Interviewer: The starting design is a nanobody against ThiS, a thiamine biosynthesis protein from Desulfovibrionaceae.

The target sequence is: MTEYTPPTITVRIQPEEQVVTMPRVKTVLQLLKKLEIRPGTALVARNGELLTPDREVLPNDELLVRKVTSSG

The nanobody sequence is: QVQLVESGGGSVQAGGSLRLSCAASGSTSSVYMRGWFRQAPGKEREGVAALNVREGIEYYANSVKGRFTVSLDNAKNTVYLQMNSLKPEDTALYYCAAALRTVTDVNAQEKYDYWGQGTQVTVSA

Co-folded model of the target and the binder:
């Protein structure tokens, strides 16, 4: 029986300009759900490469989440 | 229903460290967020750090990333703000706050339901 400490990930969120540290989730979709960001309302990138919601989040990832501003 | 009591404020030289504490009592089982805010003279109150106590998600303002760490001691129902590498611009009245719902924007102070009275942090050059 092994105690598992999941790796964390770091996420910069724009436009708020905040940094989030959290336990790793498996996919970009799960990340957006944990951050309460509706899929399709933000862009997620790793090292400048856009990631679709089905893409895997890697251990110790450093991701950028840029929310899309909507007009009301 | 939720009472928050802050401690640990004080004066320190630049480069120093302080740890703020925020003890919670009352009906704390409904709390999702424990946050830290600060207000310097002549400035708007701003978010510093927040912790989702159910998911372990930590939120930080960009200005304090890498220097401040929020943490929770469940046994004491106390949240800490460890402040390292302090700068004079960190001088402010620091408040802790609690929210009965998830808050994902460190600056969304209007979503916090309970507030402490504040503790002064003064960082001299």
């Amino acid at each position: 029986m092994t105690e598992y400490t999941p790796p964390t990930i770091t996420v910069r969120i724009q436009p708020e300009e905040q940094v989030v540290t959290m336990p790793r989730v498996k996919t970009v979709l799960q990340l957006l759900k944990k951050l309460e960001i509706r899929p399709g309302t933000a862009l997620v990138a790793r090292n400048g490469e856009l990631l679709t919601p089905d893409r895997e989040v890697l251990p110790n990832d450093e991701l950028l989440v840029r929310k899309v501003t909507s007009s009301g | 229903q939720v009472q928050l009591v802050e401690s640990g404020g004080g004066s320190v030289q630049a480069g120093g460290s302080l740890r703020l504490s925020c003890a919670a009592s009352g009906s704390t089982s409904s709390v999702y967020m424990r946050g830290w805010f600060r207000q310097a003279p002549g400035k708007e109150r701003e978010g510093v750090a927040a912790l989702n106590v159910r998911e372990g998600i930590e939120y930080y303002a960009n200005s304090v990333k890498g220097r401040f760490t929020v943490s929770l001691d469940n046994a004491k129902n106390t949240v800490y703000l460890q402040m390292n590498s302090l700068k004079p611009e960190d001088t402010a009245l620091y408040y802790c706050a609690a929210a009965l719902r998830t808050v994902t924007d460190v600056n969304a102070q209007e979503k916090y339901d309970y507030w402490g009275q504040g503790t002064q942090v003064t960082v001299s050059a």

How does it sit?

Designer: Every structure and outcome here is a computed prediction, and none comes from a binding experiment. Numbering runs sequentially along each chain, without an antibody scheme.

The binder lies along a target strand, with Glu58, Tyr60 and Asn62 pairing backbone to backbone with target Thr21, Val19 and Glu17. Its CDR2 residues Ile57 and Tyr59 pack on target Met22 and Val20, while Glu55 forms a salt bridge with the target's helical Lys34. CDR3 reaches target Gln18, Leu35 and Glu36.

Interviewer: What happens in the first step, binder Thr104 to Lys in CDR3?

Designer: It is a large predicted loss. Threonine packs on target Leu35 and Glu36, with its backbone bonded to Gln18. Lysine adds a hydrogen bond to the target's Lys34 backbone but leaves Leu35. Binder Glu55 and Thr102 also lose packing, so the long chain may unsettle its neighbours.

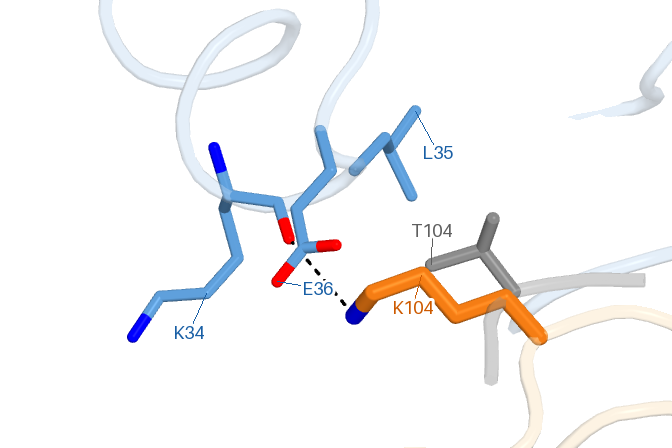
Thr104 to Lys beside target Lys34, Leu35 and Glu36, with the old side chain gray, the new one orange and target residues blue. Each close-up shows one of several predicted models, with close polar atoms joined by dashes; the text follows the consensus of the predictions, so the two can differ.

Interviewer: And binder Tyr59 to Gly, in CDR2?

Designer: That underperforms badly in silico. Tyrosine rests on target Val20, whereas glycine only grazes Val19 and Val20. Removing the ring probably uncovers a hydrophobic patch and loosens the binder's strand.

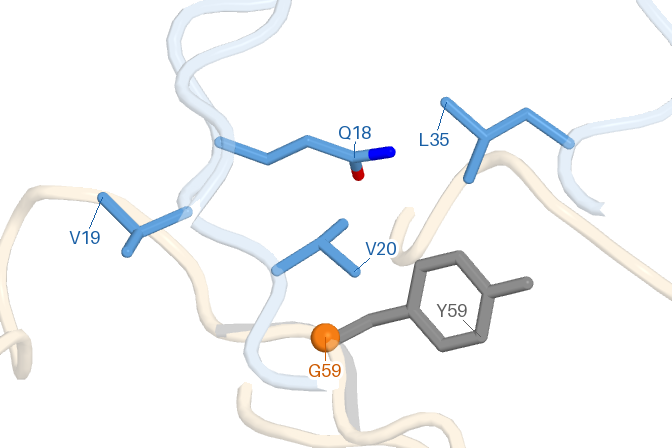
Tyr59 to Gly near target Val19, Val20 and Leu35.

Interviewer: Suppose binder Ile57 to Thr comes with Tyr59 to Leu?

Designer: The pair brings a large predicted loss. The original residues cover target Met22 and Val20, and the variant has no reliable placement. Both changes reduce nonpolar surface, but this step cannot apportion the blame.

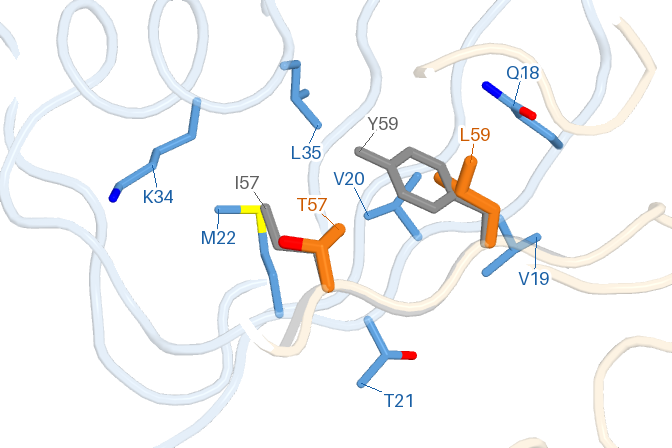
Ile57 to Thr and Tyr59 to Leu, laid onto the earlier pose near target Val20 and Met22.

Interviewer: What about binder Gly56 to Asp in CDR2, with Thr104 to Asp?

Designer: In silico it underperforms by a wide margin. Gly56 skims target Thr21, Met22 and Pro23, and Thr104 lies against Leu35 and Glu36. With the aspartates, the pose is uncertain. Repulsion from target Glu36 is plausible, though either change could be responsible.

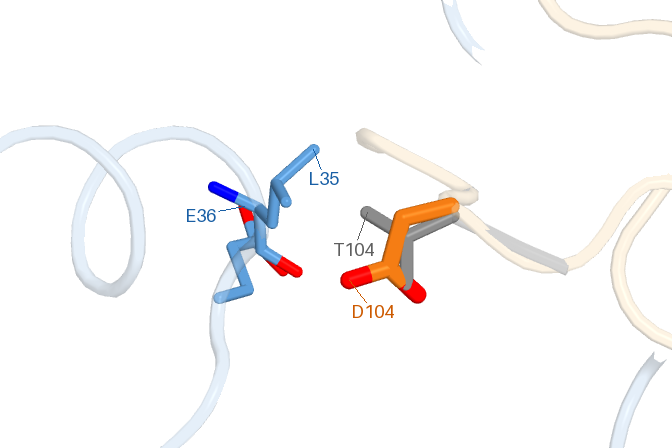
Thr104 to Asp, laid onto the earlier pose beside target Leu35 and Glu36.

Interviewer: Does binder Val31 to Ile, in CDR1, make a difference?

Designer: The prediction is essentially unchanged. Neither residue makes lasting contact with the target, so the extra carbon presumably has nothing to grip. The starting design remains the baseline.

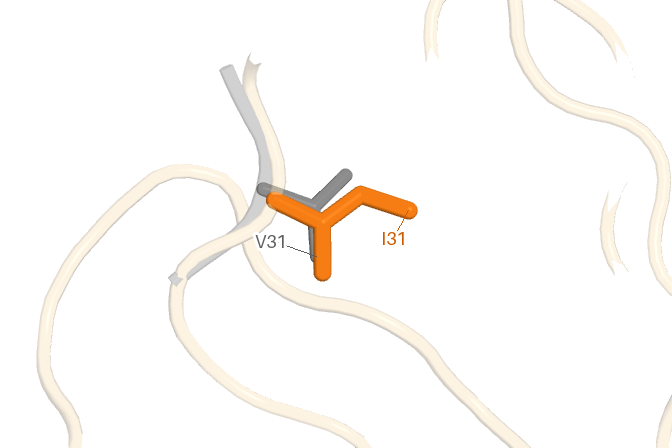
Val31 to Ile, with no target residue close enough to draw.

Interviewer: How does binder Tyr59 to His fare?

Designer: It underperforms heavily in silico. Histidine packs on target Val20 just as tyrosine does, so the contacts alone don't explain it. A smaller, more polar ring may cover that nonpolar surface less well.

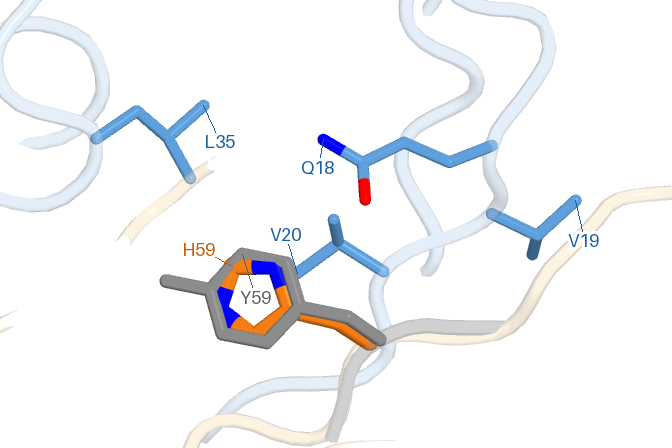
Tyr59 to His near target Val20 and Leu35.

Interviewer: And binder Tyr59 to Asn?

Designer: Another large predicted loss. Tyrosine's seat on target Val20 gives way to a complex with no dependable arrangement. A short polar amide is probably a poor substitute for a broad aromatic face.

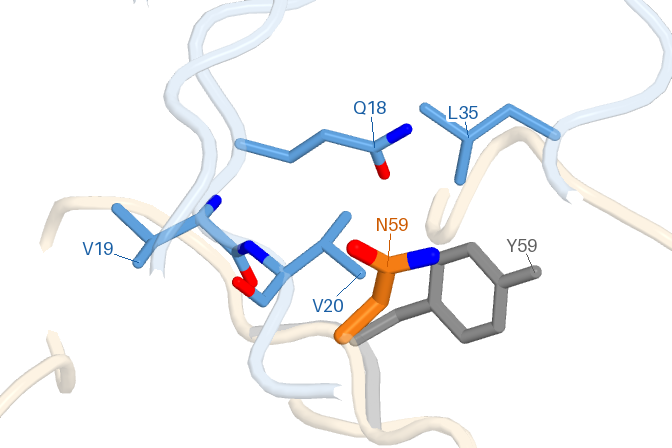
Tyr59 to Asn, laid onto the earlier pose near target Val20 and Leu35.

Interviewer: What comes of binder Gly56 to Ser?

Designer: It outperforms the baseline in silico and is carried forward. Where glycine hardly reaches the target, serine packs on Pro23, and binder Asn62 gains packing on target Glu17. A small side chain may fill spare room while making the loop less flexible.

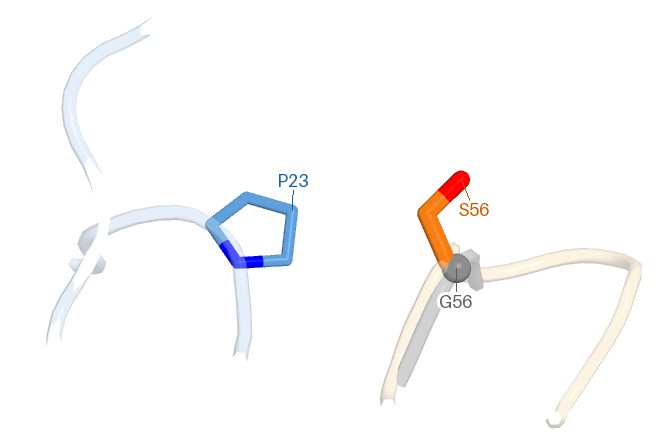
Gly56 to Ser beside target Pro23.

Interviewer: On that baseline, what does binder Ile57 to Thr do by itself?

Designer: The predicted loss is large. Isoleucine sits against target Met22, while the threonine variant finds no convincing pose. Both residues branch near the backbone, so the likely problem is trading hydrocarbon for a hydroxyl beside methionine.

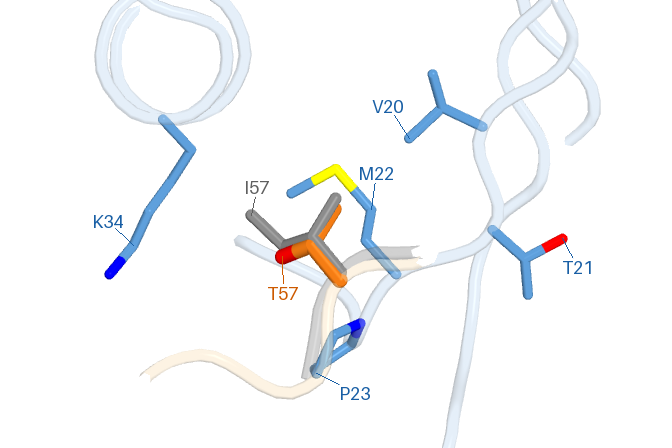
Ile57 to Thr, laid onto the earlier pose near target Val20, Met22 and Lys34.

Interviewer: Take binder Glu58 to Leu together with Tyr59 to Asp.

Designer: They underperform severely in silico, leaving the placement unresolved. In the baseline, Glu58 pairs with and packs on target Thr21, and Tyr59 covers Val20. A charge against valine looks unfavorable, but the leucine's own effect is unknown.

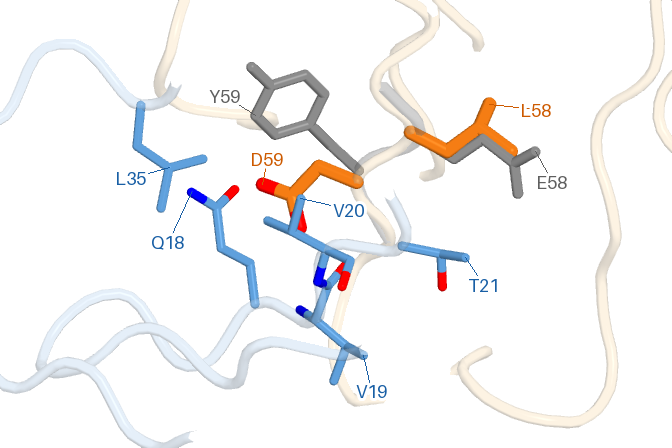
Glu58 to Leu and Tyr59 to Asp, laid onto the earlier pose near target Val20 and Thr21.

Interviewer: What about binder Ser56 to Asp?

Designer: That gives a large predicted loss. Serine's packing on target Pro23 fades to a glancing touch, and binder Glu55 stops packing on target Lys34. A second negative charge next to Glu55 may disturb the loop.

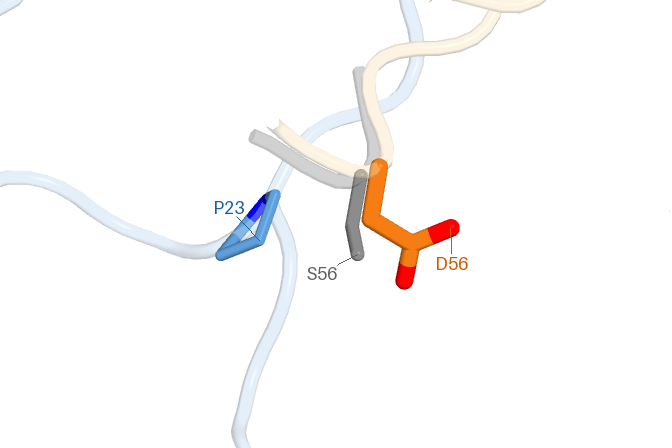
Ser56 to Asp beside target Pro23.

Interviewer: In CDR3, how do binder Thr102 to Ser and Asp105 to Asn fare together?

Designer: They yield a predicted gain, and both join the baseline. Thr102 packs on target Glu36, whereas serine hydrogen-bonds to it. Asp105 sits near the like-charged target Glu16, whereas neutral asparagine just brushes Glu16 and Gln18. The new bond, relief from repulsion, or both could account for the gain.

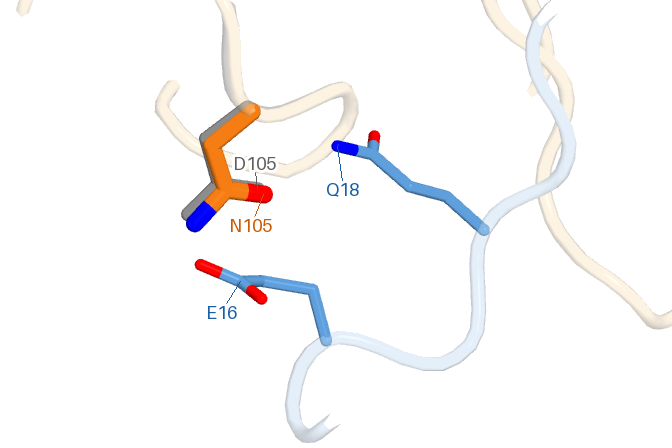
Asp105 to Asn near target Glu16 and Gln18.

Interviewer: And binder Ser56 to Pro with Tyr59 to Leu?

Designer: This combination underperforms in silico. Packing on target Pro23 and Val20 persists, and binder Thr104 even gains packing and a hydrogen bond with target Leu35, so the contacts leave the loss unexplained. Proline might strain the loop, or leucine might cover less than the ring.

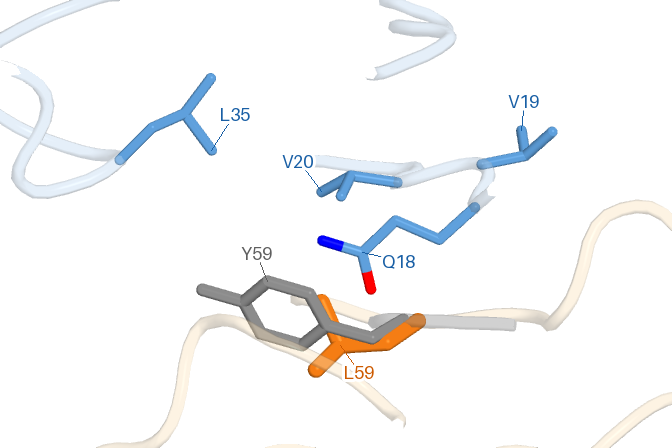
Tyr59 to Leu near target Val20 and Leu35.

Interviewer: What follows from binder Val106 to Gln, in CDR3?

Designer: A predicted loss. Valine packs on target Gln18 and bonds to it through the backbone. Glutamine also packs and hydrogen-bonds there, but the backbone bond is gone. Compact valine may hold the main chain in a better position.

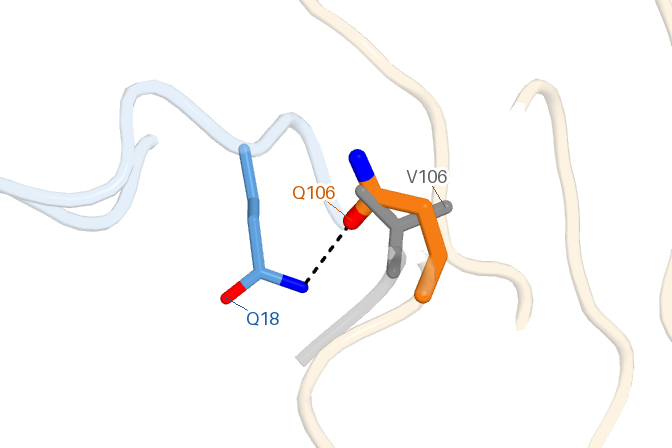
Val106 to Gln beside target Gln18.

Interviewer: How about binder Thr104 to Met?

Designer: Methionine underperforms threonine in silico. It preserves the backbone bond to target Gln18 and the packing on Glu36. However, binder Ser102 loses its bond to Glu36, and Val106 no longer packs on Gln18. As with lysine, a longer chain seems to disrupt nearby contacts.

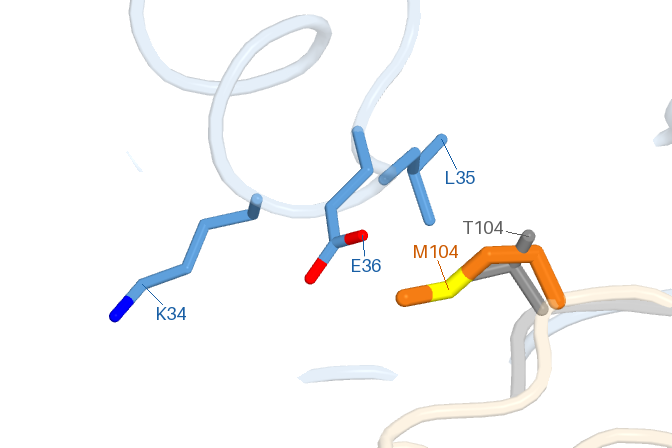
Thr104 to Met beside target Lys34, Leu35 and Glu36.

Interviewer: What if binder Tyr59 to Asn is paired with Asn105 to Gly?

Designer: The result is a large predicted loss. The baseline has Tyr59 on target Val20 and Asn105 lightly touching Glu16 and Gln18, but the variant cannot be placed with confidence. Asn59 alone does much the same earlier, so this says little about glycine.

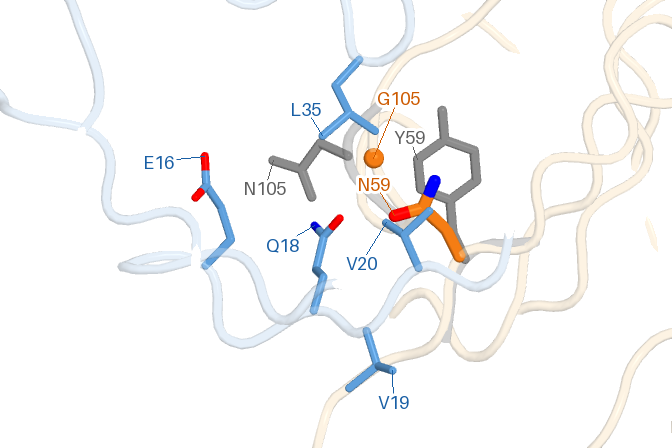
Tyr59 to Asn and Asn105 to Gly, laid onto the earlier pose near target Glu16, Gln18 and Val20.

Interviewer: And binder Tyr59 to Phe with Ser102 to His?

Designer: They come out about level in silico, so the baseline stays. Phenylalanine keeps the packing on target Val20. Histidine swaps serine's bond to target Glu36 for packing on it and a bond to the Lys34 backbone, while binder Thr104 gains packing on target Leu35. Tyrosine's hydroxyl may be dispensable, although the changes could offset each other.

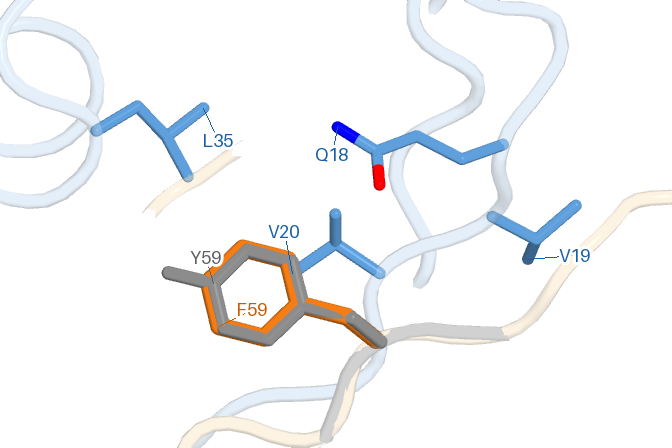
Tyr59 to Phe near target Val20 and Leu35.

Interviewer: Which design is best overall?

Designer: The one carrying Gly56 to Ser, Thr102 to Ser and Asp105 to Asn. It far outperforms the start in silico, and its interface is predicted with confidence.

Its sequence is: QVQLVESGGGSVQAGGSLRLSCAASGSTSSVYMRGWFRQAPGKEREGVAALNVRESIEYYANSVKGRFTVSLDNAKNTVYLQMNSLKPEDTALYYCAAALRSVTNVNAQEKYDYWGQGTQVTVSA

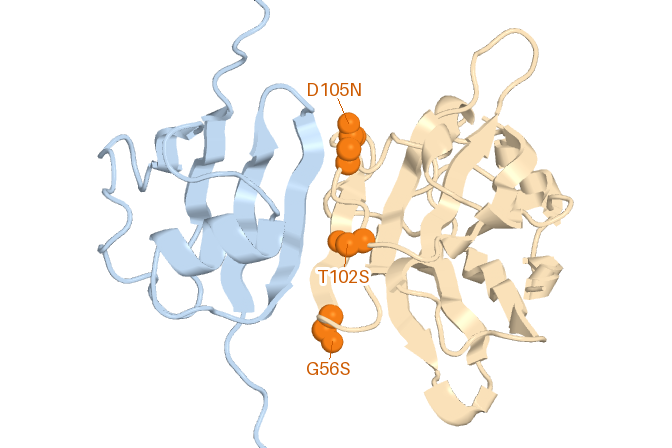
The whole final complex, with the target pale blue, the binder pale orange and the side chains that differ from the start as orange spheres.

Interviewer: So what does this target want from a binder?

Designer: The predictions favor backbone pairing with target Glu17, Val19 and Thr21, flanked by nonpolar side chains. That means isoleucine at binder position 57 against target Met22, and tyrosine, or possibly phenylalanine, at 59 against Val20. Small neutral serine suits binder position 56 beside target Pro23, while binder Glu55 supplies the salt bridge to Lys34.

In CDR3, they favor compact Thr104 and Val106, whose backbones bond to target Gln18. They also favor the combination of a hydrogen-bond donor at binder position 102 facing target Glu36 and a neutral residue at 105 near Glu16.

The changes to avoid, by these predictions, are smaller polar residues at binder positions 57 and 59, glycine at 59, aspartate at 56, and long side chains at 104 or 106.